# Mutating an antibody Fv against a peptidylprolyl isomerase

A tryptophan, flanked by other aromatic and aliphatic side chains, is the most distinctive residue of this site on a peptidylprolyl isomerase from a winged insect. The binder is an antibody Fv. Every structure and every verdict on binding here comes from computation rather than experiment.

Target: MVKKTLQGGVAIEDLKIGNGPVAKPGRMVSVYYIGRLKQNNKSFDSTQQGPGFKFRLGSNEVIKGWDLGVAGMKVGGKRKIVCPPHMAYGSKGSPPVIPPNSTLVFEVELKGVN

Starting design: VH: QVQLVQSGAEVKKPGSSVKVSCKASGYSFRVGWIHWVRQAPGQGLEWMGVIFQGLDIQDYNQRFKGRVTITADESTSTAYMELSSLRSEDTAVYYCARARIFSRALNYWGQGTLVTVSS VL: DIVMTQTPLSLSVTPGQPASISCRSSRSLLDSFGIYDLHWYLQKPGQSPQLLIYKMSRHPIGVPDRFSGSGSGTDFTLKISRVEAEDVGVYYCSQFVELPLTFGQGTKLEIK

Numbering is sequential along each chain. Binder residues are marked VH or VL, and unmarked residues belong to the target. Each trial is compared with the current lead, which is at first the starting design.

## VL Ser32Ala

VL Ser32, in CDR-L1, brushes Tyr89 and Lys92. Is predicted binding preserved with alanine there?

No, it is reduced, and no reliable pose emerges. The hydroxyl may help position this loop against the target, but without a pose that is a guess. The serine stays.

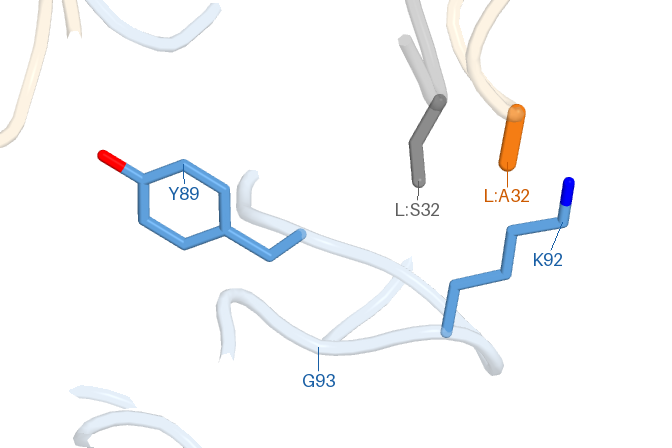
VL Ser32Ala beside Tyr89, Lys92 and Gly93, with the old side chain gray, the new one orange and the target's residues blue. These views use one predicted model apiece and draw its polar contacts as dashes; the text counts only contacts that most of the models share.

## VH Gly54Glu

VH Gly54, in CDR-H2, has no lasting contact with the target. Does glutamate enhance predicted binding?

Yes, it does, and this variant becomes the current lead. The glutamate rests against Ser43, which VH Phe52 no longer contacts. VH Arg104 gains a hydrogen bond to the Pro95 backbone, while VH Ile101 loses its hold on Ser94 and a hydrogen bond to Tyr89. A long, polar side chain probably suits this polar edge, which glycine cannot reach.

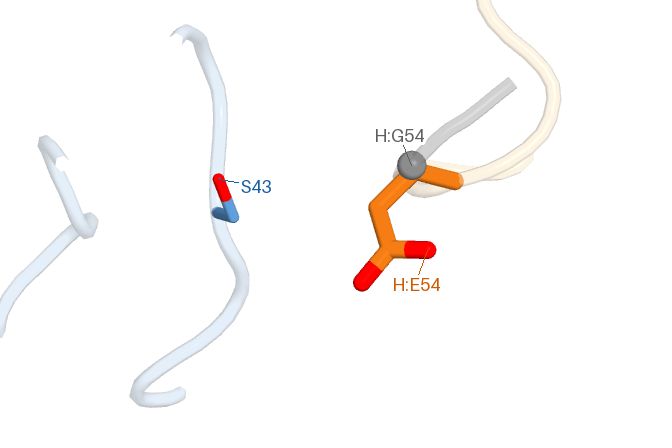
VH Gly54Glu beside Ser43.

## VL Glu98Asp

VL Glu98, in CDR-L3, does not consistently reach the target. Should we expect the shorter aspartate to bind worse than the current lead?

No, about the same, so the glutamate stays. Aspartate also stands clear of the target, although a hydrogen bond from VL Ser32 to the Tyr89 backbone disappears. Keeping the charge at a position outside the interface apparently changes little.

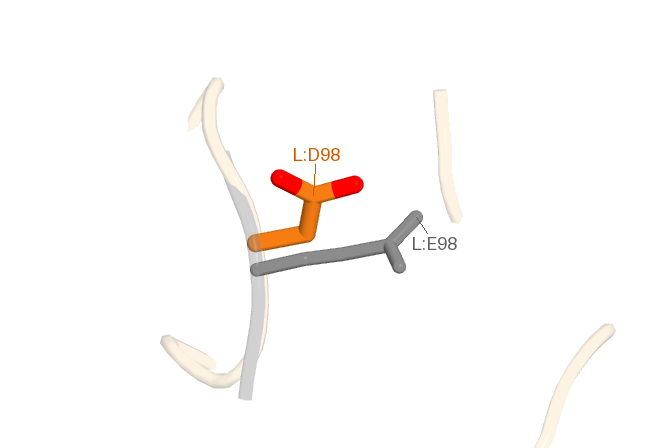
VL Glu98Asp, with no target residue near enough to draw.

## VH Arg100Lys/VL Leu99Pro

VH Arg100, in CDR-H3, grazes Thr47 and Phe53, and VL Leu99, in CDR-L3, lies against Pro96. Which way does predicted binding move with lysine and proline in their places?

Sharply downward, with no trustworthy pose, and neither mutation is kept. Lysine offers fewer hydrogen-bond donors than arginine, and proline constrains a loop's backbone. Either could be responsible, and this trial cannot separate them.

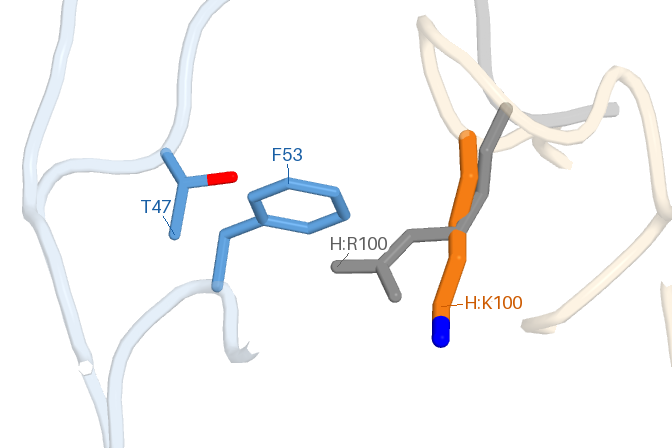
VH Arg100Lys beside Thr47 and Phe53.

## VH Ser28Thr

VH Ser28, in CDR-H1, just reaches Gln49. Does binding get worse or better with threonine?

Better, by prediction, and the mutation joins the current lead. Threonine only skims Ser46 and Gln48. Elsewhere, VH Glu54 and VH Arg104 gain hydrogen bonds to the backbones of Ser43 and Ser94. VL Phe33 trades Lys64 for Gly90, and VL Ser32 loses its bond to Tyr89. The threonine's own contacts hardly explain the gain, which may come from a shift in how the Fv sits.

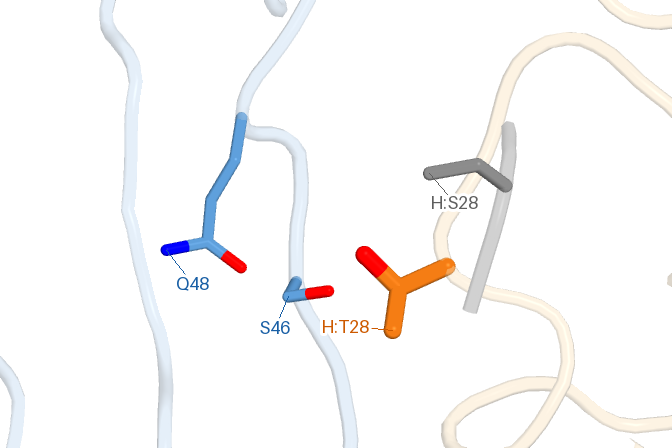
VH Ser28Thr near Ser46 and Gln48, with the old binder laid onto the new pose.

## VH Arg100Leu

In the current lead, VH Arg100 lightly touches Tyr33, Thr47 and Phe53. Is the design a worse binder with leucine there?

Yes, it is predicted to bind worse, so arginine stays. Leucine settles against Phe53 and VH Arg98 gains a hydrogen bond to the Ser46 backbone, but VL Phe96 comes away from Pro96. With hydroxyl groups and the acidic Asp45 nearby, this spot probably favors arginine's charged, hydrogen-bonding tip over extra hydrophobic contact.

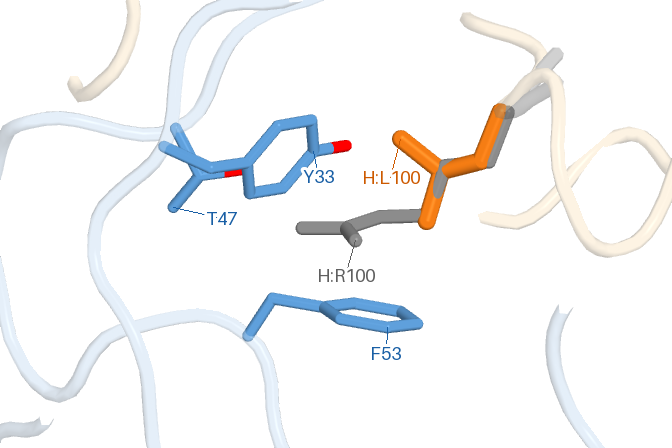
VH Arg100Leu beside Tyr33, Thr47 and Phe53.

## VL Phe33Asn

VL Phe33, in CDR-L1, lies across His86, Ala88, Tyr89 and Gly90. Is predicted binding preserved with asparagine?

Preserved and improved, making this the current lead. Asparagine hydrogen-bonds to the Ala88 backbone, and VL Ser32 and VH Arg100 gain bonds to the backbones of Tyr89 and Ser46. VH Arg104 lets go of Ser94, and VL Leu30 of Lys92. This target loop seems to present exposed backbone, which a small amide can satisfy and a phenyl ring can only cover.

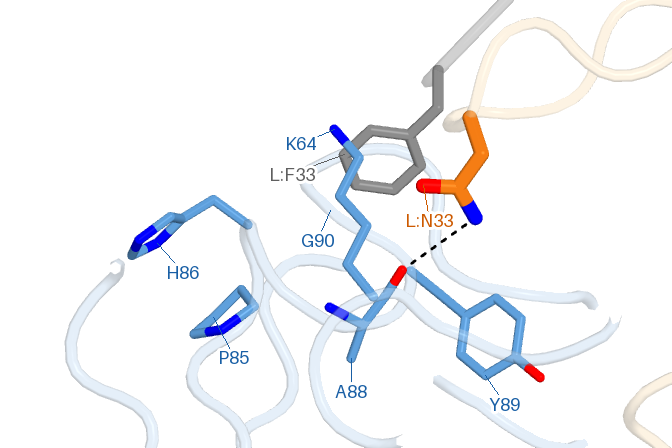
VL Phe33Asn among Lys64, His86, Ala88, Tyr89 and Gly90.

## VH Phe102Ile

VH Phe102, in CDR-H3, fills a pocket lined by Tyr33, Phe53, Val62, Ile63 and Trp66. Does isoleucine enhance predicted binding?

No, it is greatly diminished, and phenylalanine stays. Isoleucine still meets the aromatic residues but misses Val62 and Ile63. VH Arg100 loses its bond to Ser46, though VL Leu30 regains its bond to Lys92. The smaller, branched side chain probably leaves part of the pocket empty.

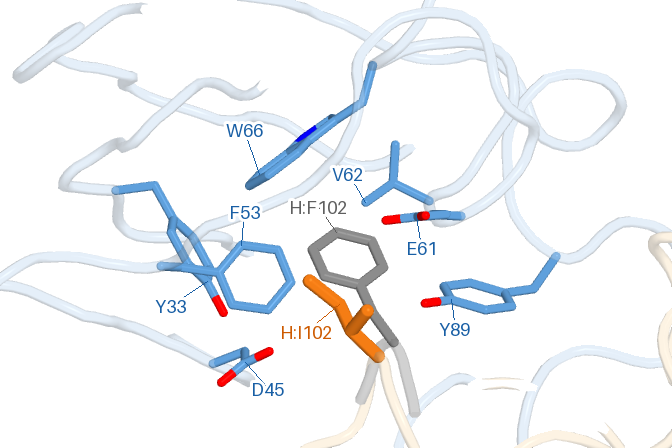
VH Phe102Ile among Tyr33, Phe53, Val62, Trp66 and their neighbors.

## VH Tyr27Leu

VH Tyr27, in CDR-H1, makes only glancing contact with Gln49. Should leucine be expected to bind worse than the current lead?

Yes, worse, and the mutation is dropped. Leucine grazes Gln49 too, and VL Leu30 picks up its bond to Lys92, so the contacts do not explain the decline. The aromatic ring may help hold CDR-H1 in shape.

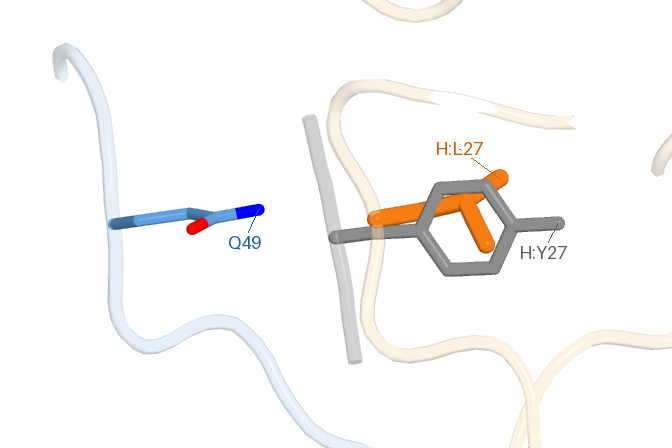
VH Tyr27Leu beside Gln49.

## VH Ile101Val

VH Ile101, in CDR-H3, nestles among Phe44, Asp45, Tyr89, Val97 and Ile98. Which way does predicted binding move with valine?

Downward, so isoleucine stays. Valine keeps the same neighbors and adds a backbone hydrogen bond to Asp45, and VH Arg100 leans on Phe53. However, VH Phe102 loses contact with Val62. A shorter side chain may fill this space less well and alter how the adjacent ring sits in its pocket.

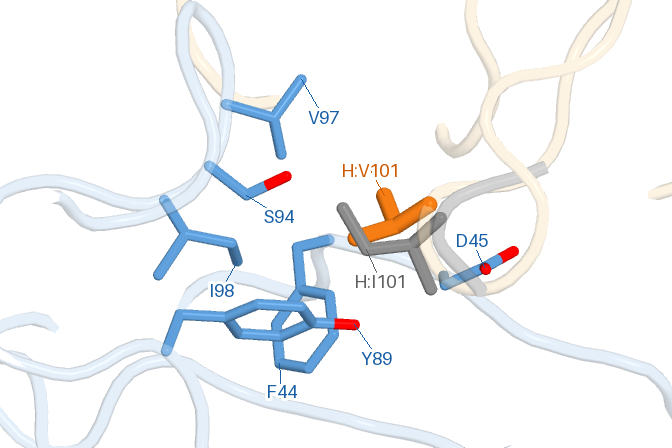
VH Ile101Val among Phe44, Asp45, Tyr89, Ser94, Val97 and Ile98.

## VH Trp33Ala

VH Trp33, in CDR-H1, presses against Pro96 and Val97. Does binding get worse or better with alanine?

Better, according to the prediction, and this becomes the current lead. Alanine makes no regular contact, and VH Ile57 loses Val97. Yet VH Arg104 now lies against Ser94 and bonds to its backbone, and VL Leu30 bonds to Lys92. Removing the bulky ring may let this stretch of the target settle more comfortably against the Fv.

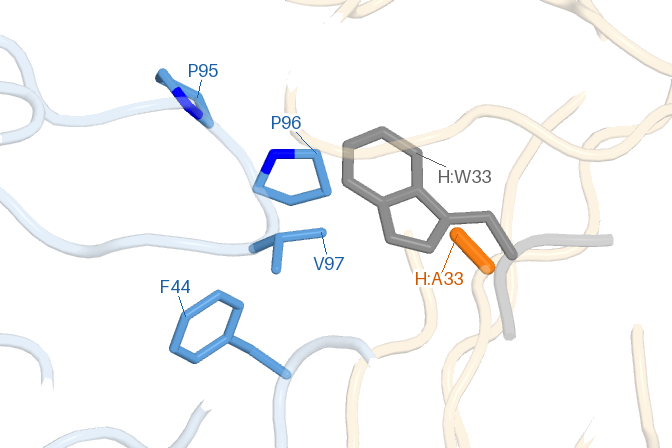
VH Trp33Ala near Phe44, Pro95, Pro96 and Val97.

## VH Phe102Ile with VH Ala33 in place

VH Phe102 still contacts Tyr33, Phe53, Val62, Ile63 and Trp66. In this setting, does isoleucine make a worse binder than the current lead?

Yes, it is predicted to bind worse, and phenylalanine is retained. Isoleucine holds only Phe53. VH Arg104 loses its bonds to the Ser94 and Pro95 backbones, and VL Phe96 leaves Pro96. A poorly filled pocket appears to loosen the surrounding interface as well.

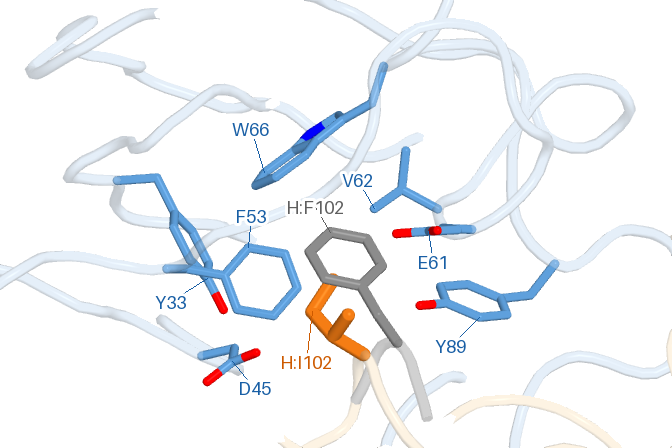
VH Phe102Ile among Tyr33, Phe53, Val62, Trp66 and nearby residues.

## VH Ile101Gln

VH Ile101 remains in contact with Phe44, Asp45, Tyr89, Val97 and Ile98. Is predicted binding preserved with glutamine?

Yes, essentially preserved, and the current lead is unchanged. Glutamine gives up Ile98, keeps the other neighbors and hydrogen-bonds to Ser94. The new bond may offset the lost packing. Taken with the valine result, this suggests that reach matters more here than a purely hydrophobic side chain.

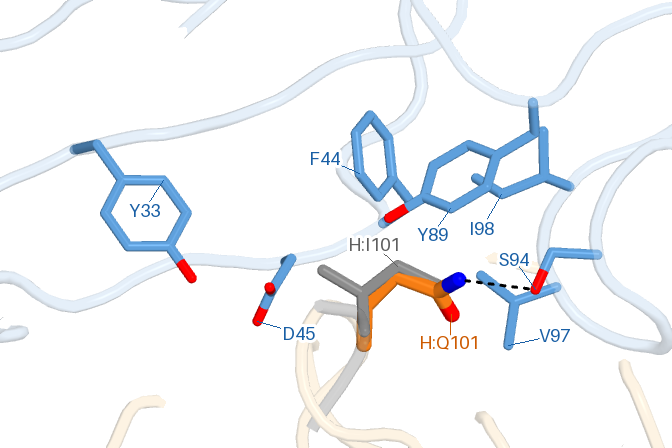
VH Ile101Gln among Phe44, Asp45, Tyr89, Ser94, Val97 and Ile98.

## VH Gly26Glu/VL Ile35Val

VH Gly26, in CDR-H1, hydrogen-bonds to Gln49 through its backbone, and VL Ile35, in CDR-L1, brushes Asn60. Do glutamate and valine together enhance predicted binding?

No, it is diminished, and both are discarded. Glutamate has no stable contact, valine still brushes Asn60, and VH Tyr27 moves against Gln49. The lost hydrogen bond is a plausible cause, since glycine allows backbone shapes that other residues resist, but neither mutation is tested alone.

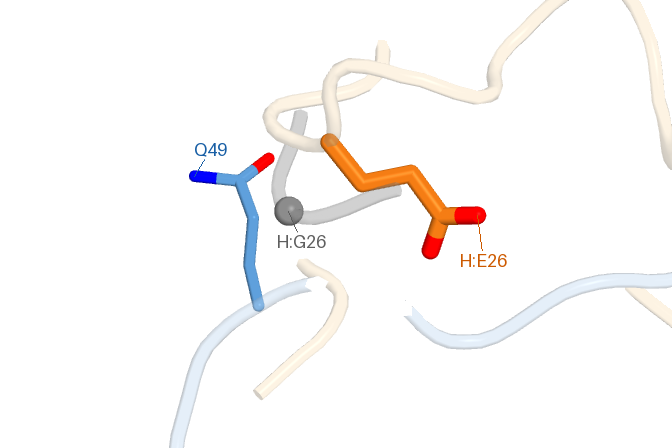
VH Gly26Glu near Gln49.

## VH Phe52His/VH Ala99Phe

VH Phe52, in CDR-H2, rests on Phe44 and Val97, while VH Ala99, in CDR-H3, makes no sustained contact. Should the variant with histidine and phenylalanine bind worse than the current lead?

No, it is expected to bind better, and both mutations are carried forward. Histidine stays against Phe44 and hydrogen-bonds to its backbone, while the new phenylalanine covers Val97. Hydrogen bonds also form from VH Thr28 to Gln48, VH Arg98 to Ser46 and VH Ile101 to Asp45. VH Gly26 loses Gln49, VH Val31 loses Phe44, and VH Ile101 loses Val97. The pair may add a polar bond while keeping Val97 covered, though neither mutation can be credited alone.

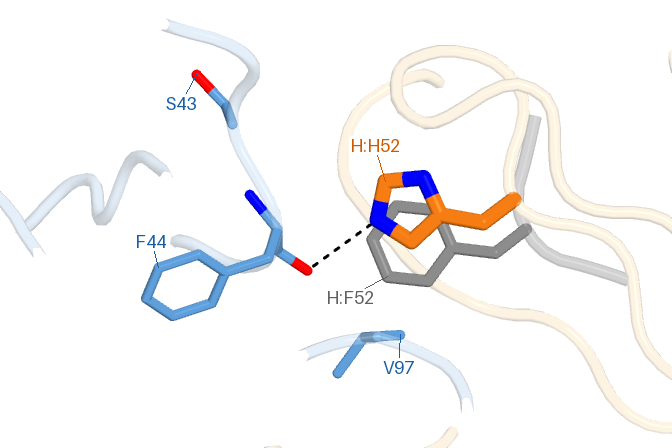
VH Phe52His beside Ser43, Phe44 and Val97.

## VH Phe102Ile with VH His52 and VH Phe99 in place

VH Phe102 now touches Phe106 as well as Tyr33, Phe53, Val62, Ile63 and Trp66. Which way does predicted binding move with isoleucine?

Steeply downward, so phenylalanine stays. Isoleucine misses Ile63 and Phe106. VH Arg100 loses its hydrogen bond to Tyr33 and its salt bridge with Asp45, and VH Thr28 loses its bond to Gln48. Isoleucine fails to reach Ile63 in every background tried, which suggests the pocket needs the ring's depth.

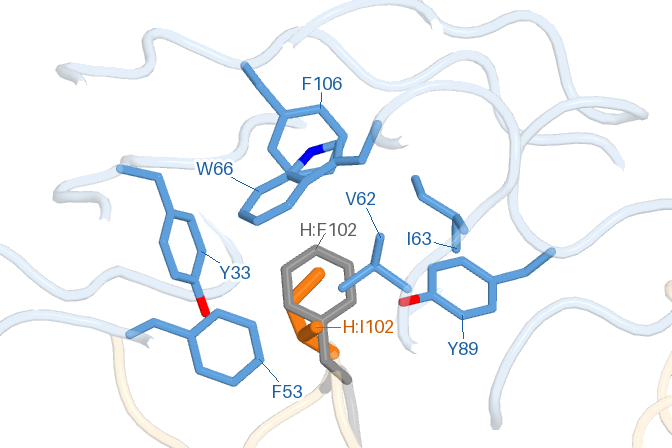
VH Phe102Ile among Tyr33, Phe53, Val62, Ile63, Trp66, Tyr89 and Phe106.

## The resulting design

The best design overall carries VH Ser28Thr/Trp33Ala/Phe52His/Gly54Glu/Ala99Phe and VL Phe33Asn. It is predicted to bind far better than the starting design, and its interface is modelled with confidence.

Final design: VH: QVQLVQSGAEVKKPGSSVKVSCKASGYTFRVGAIHWVRQAPGQGLEWMGVIHQELDIQDYNQRFKGRVTITADESTSTAYMELSSLRSEDTAVYYCARFRIFSRALNYWGQGTLVTVSS VL: DIVMTQTPLSLSVTPGQPASISCRSSRSLLDSNGIYDLHWYLQKPGQSPQLLIYKMSRHPIGVPDRFSGSGSGTDFTLKISRVEAEDVGVYYCSQFVELPLTFGQGTKLEIK

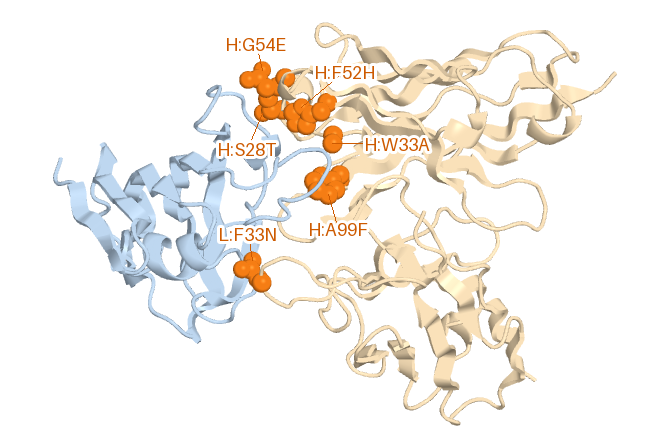
The whole final complex, with the target pale blue, the binder pale orange and the side chains that differ from the start shown as orange spheres.

## What this target wants from a binder

The predictions favor an interface centered on CDR-H3. VH Phe102 supplies an aromatic ring for the Trp66 pocket. VH position 101 needs a side chain with the reach of isoleucine or glutamine. VH Arg98 and VH Arg100 form salt bridges with Asp45, and the latter also hydrogen-bonds to Tyr33 and Thr47.

Around this core, the predictions favor polar groups that meet the target's backbone: VH Glu54 at Ser43, VL Asn33 at Ala88, and VL Ser32 along the loop from Tyr89 to Lys92. VH His52 at Phe44 is favored together with VH Phe99 over Val97. In CDR-H1, they prefer tyrosine at VH position 27 and threonine at VH position 28.

They argue against shrinking VH Ile101 or VH Phe102, putting leucine in place of VH Arg100, or removing the hydroxyl of VL Ser32. Both VH Arg100Lys/VL Leu99Pro and VH Gly26Glu/VL Ile35Val are disfavored as pairs. Large rings are best avoided at position 33 of either chain, where smaller residues are predicted to bind better despite touching less of the target.